The target is the alpha subunit of sulfopyruvate decarboxylase from Euryarchaeota.

Target sequence: MKVDSSEAVYAGMKDAGIDFAVSVPCVNLRTVLEMVDADPAIMHVPVTREEEGFGVAAGAHMAGKTTAILMQNSGLGNSVNVLASLYSLYHIPITMIVSHRGTEGEFMEAQVPMGRATGDILRILEIPFRTPRSPAEARESIGELTDISLRTSKAVAVLLDVSYW

Starting nanobody, numbered sequentially along its chain: EVQLLESGGGEVQPGGSLRLSCAASGFMFSKSLMSWYRQAPGKQREWVSMIATDGYNLYAESVKGRFTISRDNAKNTLYLQMSSLRAEDTAVYYCARWKRYYDGDRPIRYMYWGQGTLVTVKP

In silico complex, binder last:
């Protein structure tokens, strides 16, 4: 049986013990966010900008939550400062679940420059990341990345590109 | 029973090199996130390096560029190649395996530790 791509992401979040999620909605994350909304064990806070979400999640971490942010890769551009000046500086863990637009198969030309830049932004910020190619790999990656985040106090990311969905 | 046996420690001059090994048994090594930690006298145990199941590795800033973590899944062995050693690297080095368990719906994360191997960098 094939596992649904969105279901695998949600299952990975549950496996990892994520109990607080902030989000900026996008098309590829819609079904994941529906599953998160339906789960009473996960507090979900939708926000309008990714930078705001990182601030909210930092507070949730300090209150003892295991946090995730679900966003499109374009949100890294407005979050570089908060990732450097808050997360990296104060050693705050977070699992970033990123819909990676602008990769192979992308129809929208305007997405391509940020698509190419995404990995380099994460490398410059020293954020460990994975790009799983299947639902099973995505589920496993989210669990392992969250383990890494909690043990090292670093932000981590899973990049789910156009072909993953 | 989980067993982690470190070896390769010893005395070394500043600038020298050592290779630590950790022989692992009692669990599926290839499916485990493995780490090195160290504890200097009078200090808290600190993380040194980790290697994920897919070989992705991370280092503490104080050892980056000087230490290399690796694993040999066929031999169930974790390694730490240390070079350009400094006096502040003097510590007991521990091999560690951690695992996510589920007690009900929530994961519990637990660490298994080896006995440690002493590395002394002479002044």
């Amino acid at each position: 049986m094939k596992v649904d791509s969105s279901e695998a992401v949600y299952a990975g979040m549950k496996d990892a013990g994520i109990d607080f999620a902030v989000s900026v909605p996008c098309v590829n994350l819609r079904t994941v966010l529906e599953m998160v909304d339906a789960d009473p064990a996960i507090m979900h806070v939708p926000v309008t900008r990714e930078e705001e979400g990182f601030g909210v999640a930092a507070g949730a971490h300090m209150a003892g939550k295991t946090t995730a942010i679900l966003m499109q890769n374009s949100g890294l551009g407005n979050s570089v400062n908060v990732l450097a000046s808050l997360y990296s500086l104060y050693h705050i863990p977070i699992t970033m679940i990123v819909s990676h637009r602008g990769t192979e198969g992308e129809f929208m030309e305007a997405q391509v420059p940020m698509g190419r830049a995404t990995g380099d932004i994460l490398r410059i910020l020293e954020i460990p990341f994975r790009t799983p190619r299947s639902p099973a790999e995505a589920r496993e990656s989210i669990g392992e990345l969250t383990d890494i985040s909690l043990r090292t106090s670093k932000a981590v990311a899973v990049l789910l590109d156009v072909s993953y969905w | 029973e989980v067993q982690l046996l470190e070896s390769g420690g010893g005395e070394v001059q500043p600038g020298g090199s050592l290779r630590l090994s950790c022989a692992a048994s009692g669990f599926m090594f290839s499916k485990s996130l493995m780490s090195w930690y160290r504890q200097a006298p009078g200090k808290q145990r600190e993380w040194v390096s980790m290697i994920a199941t897919d070989g992705y590795n991370l280092y503490a800033e104080s050892v980056k560029g000087r230490f290399t973590i690796s694993r040999d899944n066929a031999k169930n062995t974790l390694y730490l190649q240390m070079s350009s050693l400094r006096a502040e690297d003097t510590a007991v080095y521990y091999c560690a395996r951690w695992k996510r368990y589920y007690d009900g719906d929530r994961p519990i994360r637990y660490m298994y530790w080896g006995q440690g191997t002493l590395v002394t960098v002479k002044p």

None of these binders has been made or assayed, so every structure and effect on binding is a prediction.

What happens with leucine in place of Trp98, in the binder's CDR3 loop? The variant scores far above the starting design, and the mutation is carried forward. Tryptophan rests against the target's Arg151, whereas leucine touches both Arg151 and Asp147 on the same helix. The smaller side chain may let the binder settle more snugly there. Elsewhere, binder Arg106 loses a salt bridge to target Asp19, and binder Lys64 approaches the similarly charged target Lys154.

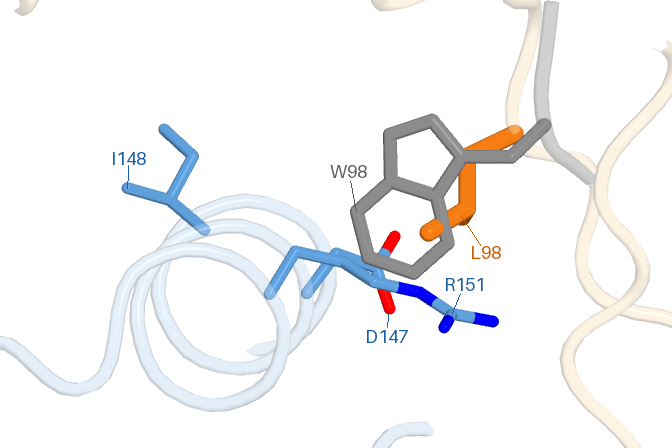
Leucine (orange) in place of Trp98 (gray), with target Asp147, Ile148 and Arg151 in blue. In every panel, a dashed line is a polar contact in that particular model; the description keeps to bonds found in a majority of the models.

How does the binder fare with tyrosine in place of Arg109, also in CDR3? This mutation is expected to reduce affinity sharply. Arginine forms a salt bridge with the target's Asp147, hydrogen bonds to the backbone of Ala16 and lies against Leu150, while its own backbone bonds to target Arg151. The tyrosine variant cannot be placed reliably on the target, plausibly because a neutral ring cannot reproduce arginine's charge pairing.

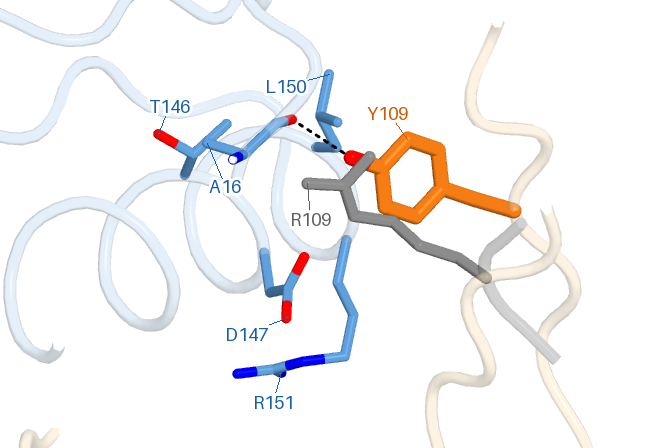
Tyrosine in place of Arg109, with target Ala16, Asp147, Leu150 and Arg151.

What follows from asparagine in place of Thr53, in the binder's CDR2? The variant scores far below the best design so far. Threonine sits against the target's Glu144 and hydrogen bonds to it through both backbone and side chain. With asparagine, no dependable binding arrangement emerges. Since an amide can also donate hydrogen bonds, threonine's shape and reach probably matter as well as its polarity.

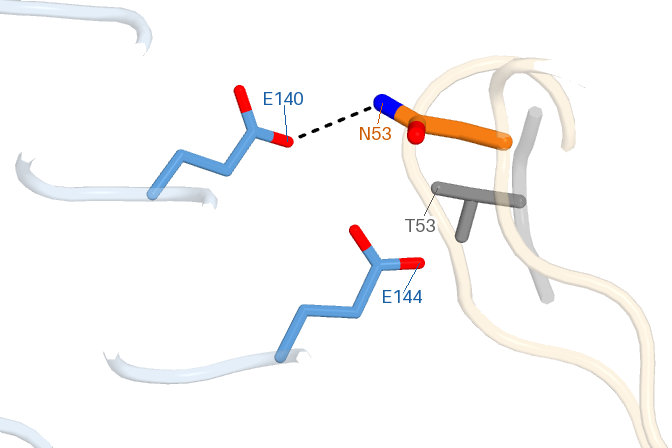
Asparagine in place of Thr53, with target Glu140 and Glu144.

What is the effect of histidine in place of Pro107, in the binder's CDR3? It is expected to reduce affinity greatly. Proline lies against Gly17 in a target loop, and the histidine variant's position on the target is uncertain. Glycine has no side chain and allows a close approach, which may leave little room for a larger, polar ring.

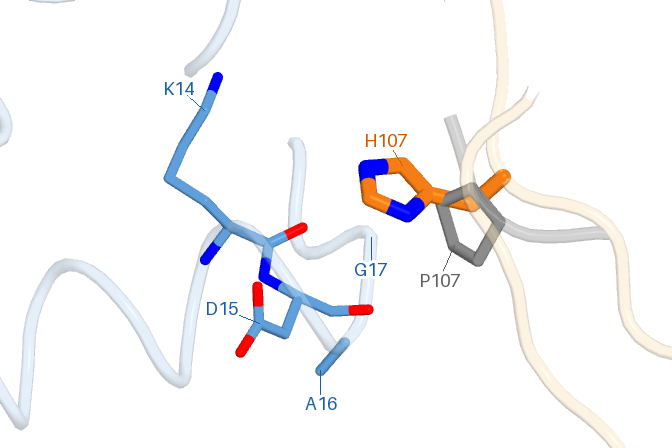
Histidine in place of Pro107, with the target stretch from Lys14 to Gly17.

How does valine in place of Leu33, in the binder's CDR1, compare? It scores far below the best design so far. Leucine touches Glu144 and Ile148 on the target helix, while valine yields no trustworthy model of the complex. Both are hydrophobic, but valine is shorter and branches nearer the backbone, so it may fail to reach the helix.

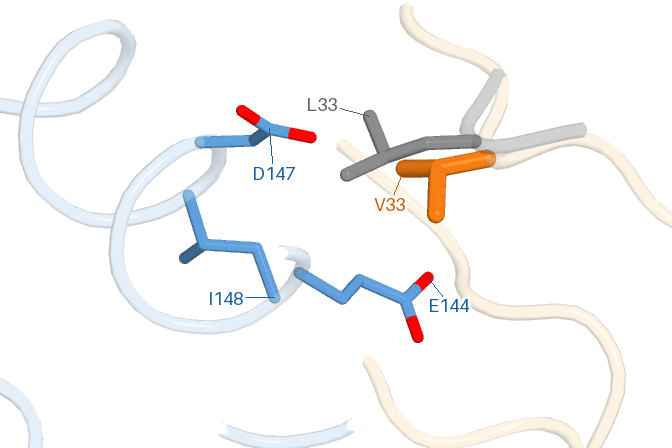
Valine in place of Leu33, overlaid on the earlier design's pose, with target Glu144, Asp147 and Ile148.

What about phenylalanine in place of Tyr110, in the binder's CDR3? Predicted affinity is essentially unchanged, and tyrosine stays. Tyrosine only grazes the target's Arg151, and phenylalanine makes no lasting contact, so the hydroxyl appears to contribute little. The salt bridge between binder Arg106 and target Asp19 returns without evident benefit.

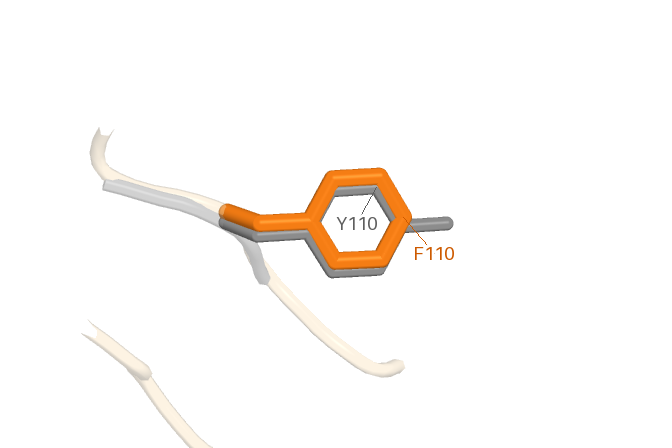
Phenylalanine in place of Tyr110, with no target residue near enough to be drawn.

What does glutamate in place of Ala52 do in the binder's CDR2? The mutation is expected to reduce affinity severely. Alanine brushes the target's Arg130, Glu144 and Ile148, and the glutamate variant has no reliable placement. Although Arg130 offers a possible partner, a long acidic side chain may crowd this spot and repel Glu144.

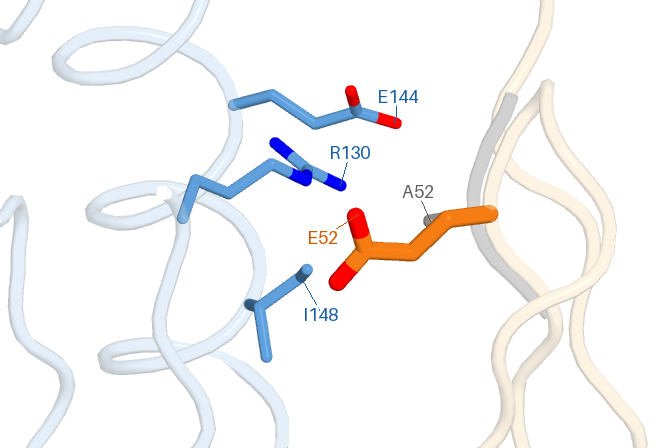
Glutamate in place of Ala52, overlaid on the earlier design's pose, with target Arg130, Glu144 and Ile148.

Where does a binder with asparagine in place of Arg100, in CDR3, stand? It scores far below the best design so far. Arginine lies along the target's Gly143 and Asp147 and forms a salt bridge with the latter. Asparagine leaves the binding arrangement unresolved, probably because it lacks both the length and the charge for that pairing.

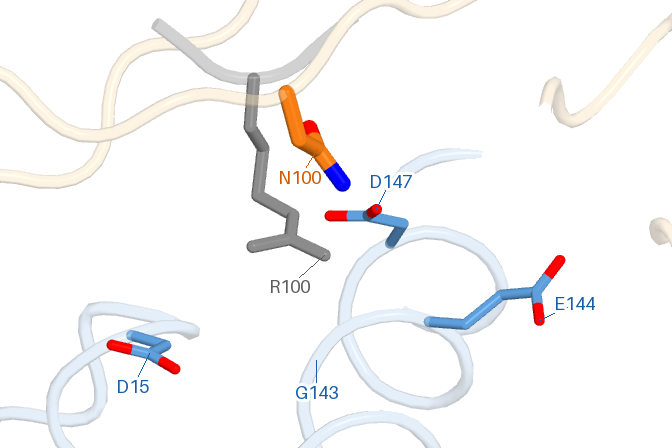
Asparagine in place of Arg100, overlaid on the earlier design's pose, with target Asp15, Gly143 and Asp147.

What comes of glutamate in place of Met111, late in the binder's CDR3? It is expected to reduce affinity by a wide margin. Methionine leans on the target's Arg151. Glutamate could in principle pair with that arginine, yet no convincing complex is predicted. The position may need nonpolar contact along the arginine's side chain more than an opposite charge.

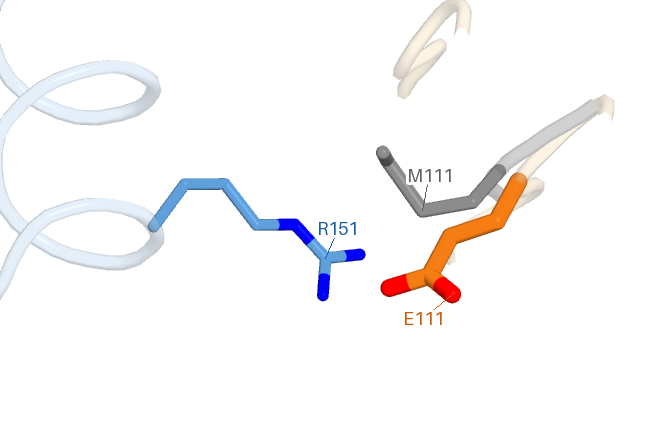
Glutamate in place of Met111, overlaid on the earlier design's pose, with target Arg151.

How does the binder respond to aspartate in place of Leu58, in CDR2? This mutation is expected to enhance affinity, and it joins Leu98 in the best design so far. Leucine touches the target's Pro128 and Lys154. Aspartate instead rests on Thr152 and forms a salt bridge with Lys154, a likely source of the gain.

Other contacts shift too. Binder Tyr37 gains a hydrogen bond to target Arg151, binder Trp47 settles against the same arginine, and target Ile148 trades contact with binder Leu33 for Ala52. Target Glu126 loses both its salt bridge to binder Lys64 and its unfavorable closeness to binder Glu61.

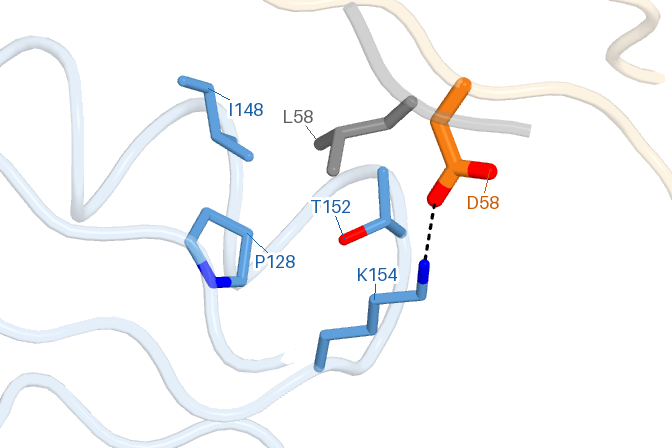
Aspartate in place of Leu58, with target Pro128, Thr152 and Lys154.

What happens with histidine in place of Arg100, in the binder's CDR3? The variant scores far below the best design so far. Arginine now hydrogen bonds to the backbone of target Asp15, besides contacting Gly143 and pairing with Asp147. Histidine still touches Asp147, but a hydrogen bond replaces the salt bridge and the other contacts disappear, suggesting that a shorter, mostly neutral side chain cannot span the site. Binder Arg106 also loses its salt bridge to target Asp19.

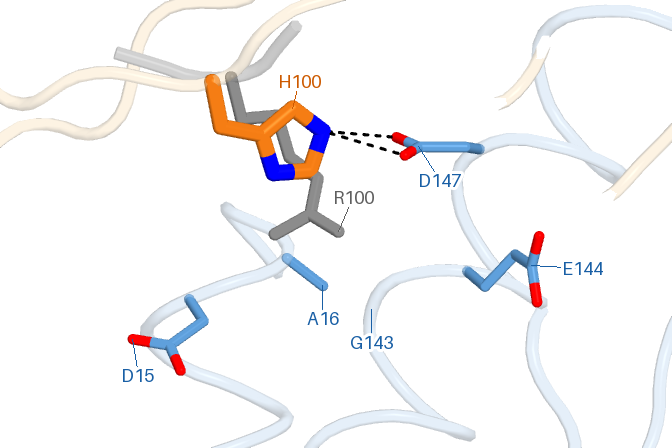
Histidine in place of Arg100, with target Asp15, Gly143 and Asp147.

What is the result of serine in place of Tyr56, in the binder's CDR2? It is expected to reduce affinity steeply. The tyrosine covers the target's Pro128 and Ile148, two nonpolar residues well suited to an aromatic ring. The serine variant finds no well-defined position, presumably because so small a side chain leaves that patch uncovered.

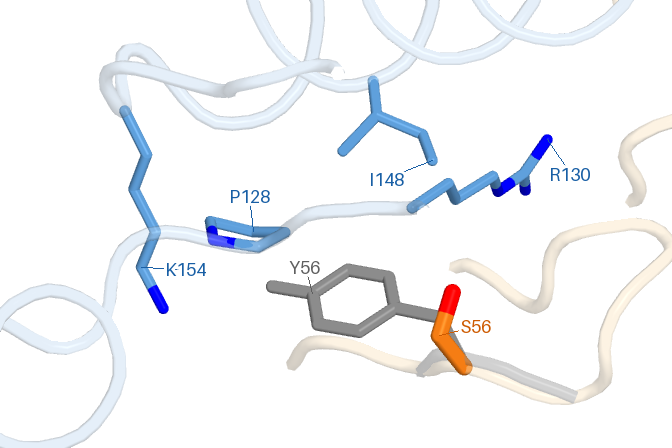
Serine in place of Tyr56, overlaid on the earlier design's pose, with target Pro128, Arg130 and Ile148.

How does tyrosine in place of Arg109 fare now that the binder carries Asp58? It again scores far below the best design so far. Arginine still links the target's Ala16 backbone, Asp147 and Leu150, and tyrosine again gives no dependable complex. The change in CDR2 does not seem to relieve the need for these CDR3 contacts.

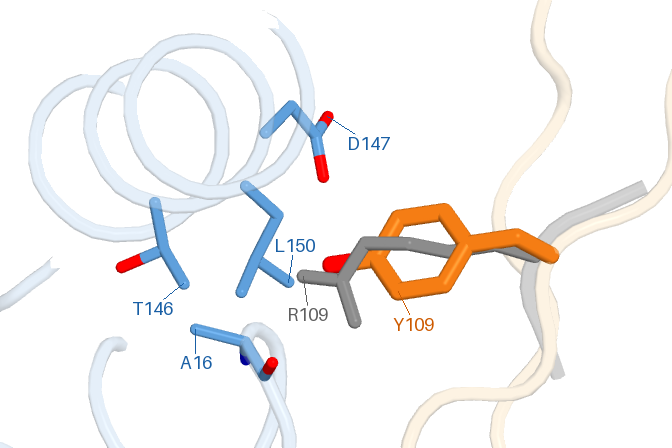
Tyrosine in place of Arg109, overlaid on the earlier design's pose, with target Ala16, Asp147 and Leu150.

What does isoleucine in place of Asp54 do in the binder's CDR2? The mutation is expected to reduce affinity. Aspartate both touches the target's Arg130 and forms a salt bridge with it, while isoleucine only touches it. A new contact between binder Ala52 and target Glu144 apparently does not make up for the lost charge pair.

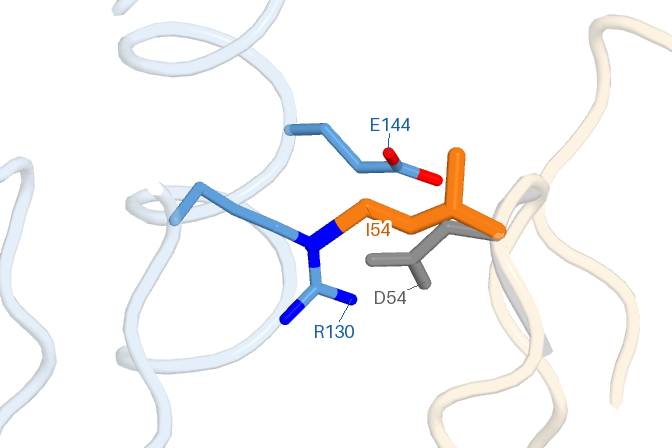
Isoleucine in place of Asp54, with target Arg130 and Glu144.

What about leucine in place of Arg100, in the binder's CDR3? This variant scores far below the best design so far. Leucine can supply neither arginine's salt bridge to target Asp147 nor its hydrogen bond to the Asp15 backbone, and how the variant would sit is unclear. Together with asparagine and histidine, it points to a need for length and positive charge here.

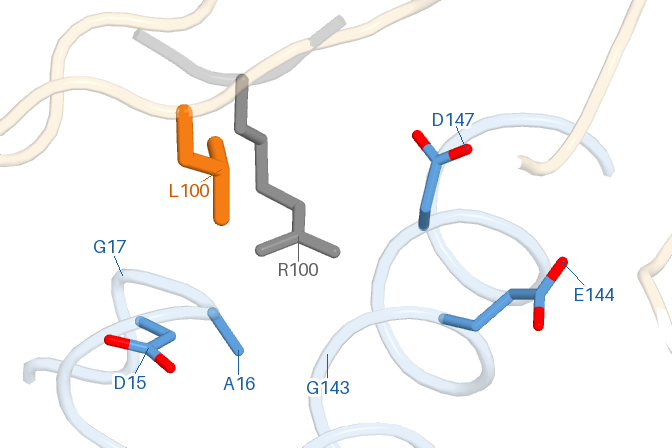
Leucine in place of Arg100, overlaid on the earlier design's pose, with target Asp15, Gly143 and Asp147.

What follows from asparagine in place of Asp58, in the binder's CDR2? It is expected to reduce affinity greatly, so aspartate stays. The salt bridge to target Lys154 and the close contact with Thr152 give way to glancing touches. Because the two side chains are nearly the same size, charge is the likely difference. Elsewhere, binder Tyr102 no longer rests on target Asp15, and binder Lys64 moves away from target Lys154.

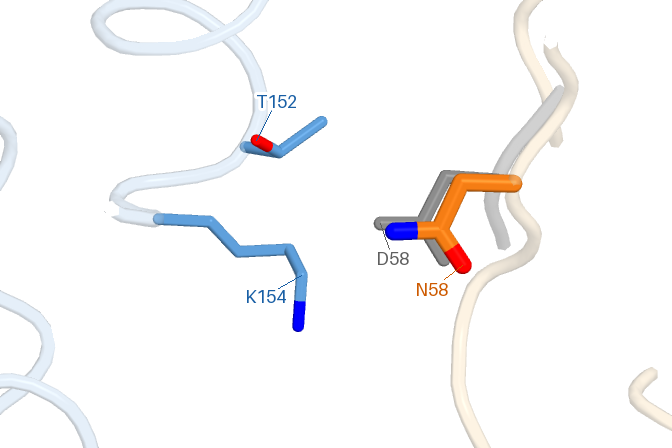
Asparagine in place of Asp58, with target Thr152 and Lys154.

How does valine in place of Pro107, in the binder's CDR3, compare? The variant scores above the best design so far, and the mutation is kept. Valine lies against target Gly17 just as proline does, so that contact alone does not explain the gain. Binder Asp105 gains a salt bridge to target Lys14 and a contact with Ala41, binder Leu33 meets target Asp147, and binder Arg106 loses its bridge to target Asp19. Valine may free the loop to adjust while remaining compact and nonpolar, unlike histidine.

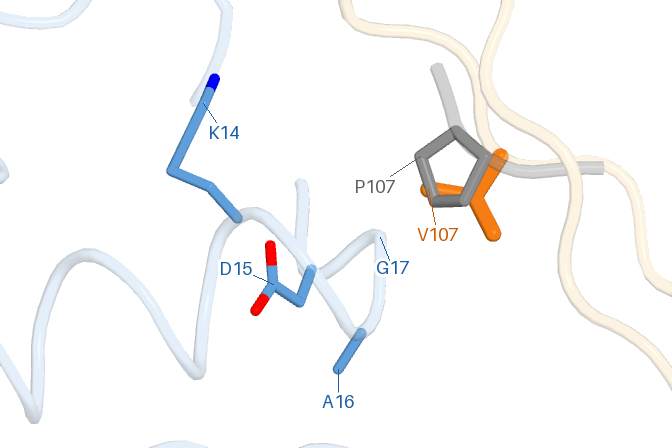
Valine in place of Pro107, with the target stretch from Lys14 to Gly17.

The best design overall has aspartate in place of Leu58, leucine in place of Trp98 and valine in place of Pro107. It scores far above the start, and its interface is predicted with confidence.

Final sequence: EVQLLESGGGEVQPGGSLRLSCAASGFMFSKSLMSWYRQAPGKQREWVSMIATDGYNDYAESVKGRFTISRDNAKNTLYLQMSSLRAEDTAVYYCARLKRYYDGDRVIRYMYWGQGTLVTVKP

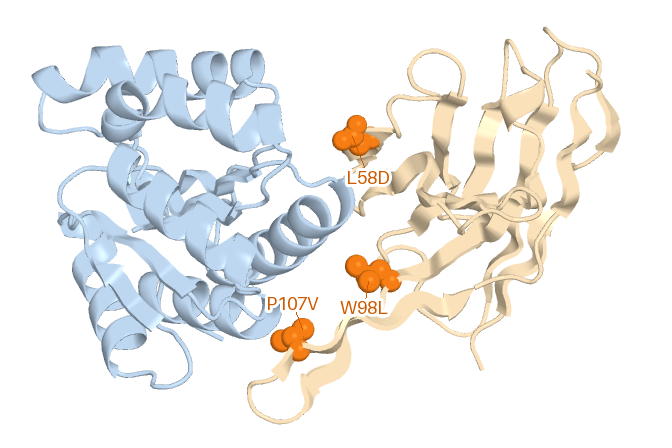
The whole final complex, with the target in pale blue, the binder in pale orange and the side chains that differ from the start as orange spheres.

The predictions favor a binder that covers the target helix from Gly143 to Thr152 and matches the charges on and around it. Binder Arg100 and Arg109 supply long, positive side chains that pair with target Asp147 and reach the backbone of Asp15 and Ala16. Binder Asp54 and Asp58 supply negative charges for target Arg130 and Lys154, and binder Thr53 provides hydrogen bonds to target Glu144.

Around these polar contacts, the favored binder has leucines at 33 and 98 against the helix, tyrosine at 56 over target Pro128 and Ile148, methionine at 111, a small residue at 52 and a compact valine at 107. Its Tyr37, Trp47 and Met50 meet the target around Arg151 and Thr152, and its Tyr102 meets target Asp15, though no variant tests these positions.

The predictions argue against neutralizing the binder's charges at 54, 58, 100 or 109, shortening the side chains at 33 or 56, introducing glutamate at 52 or 111, and using asparagine at 53, tryptophan at 98 or histidine at 107.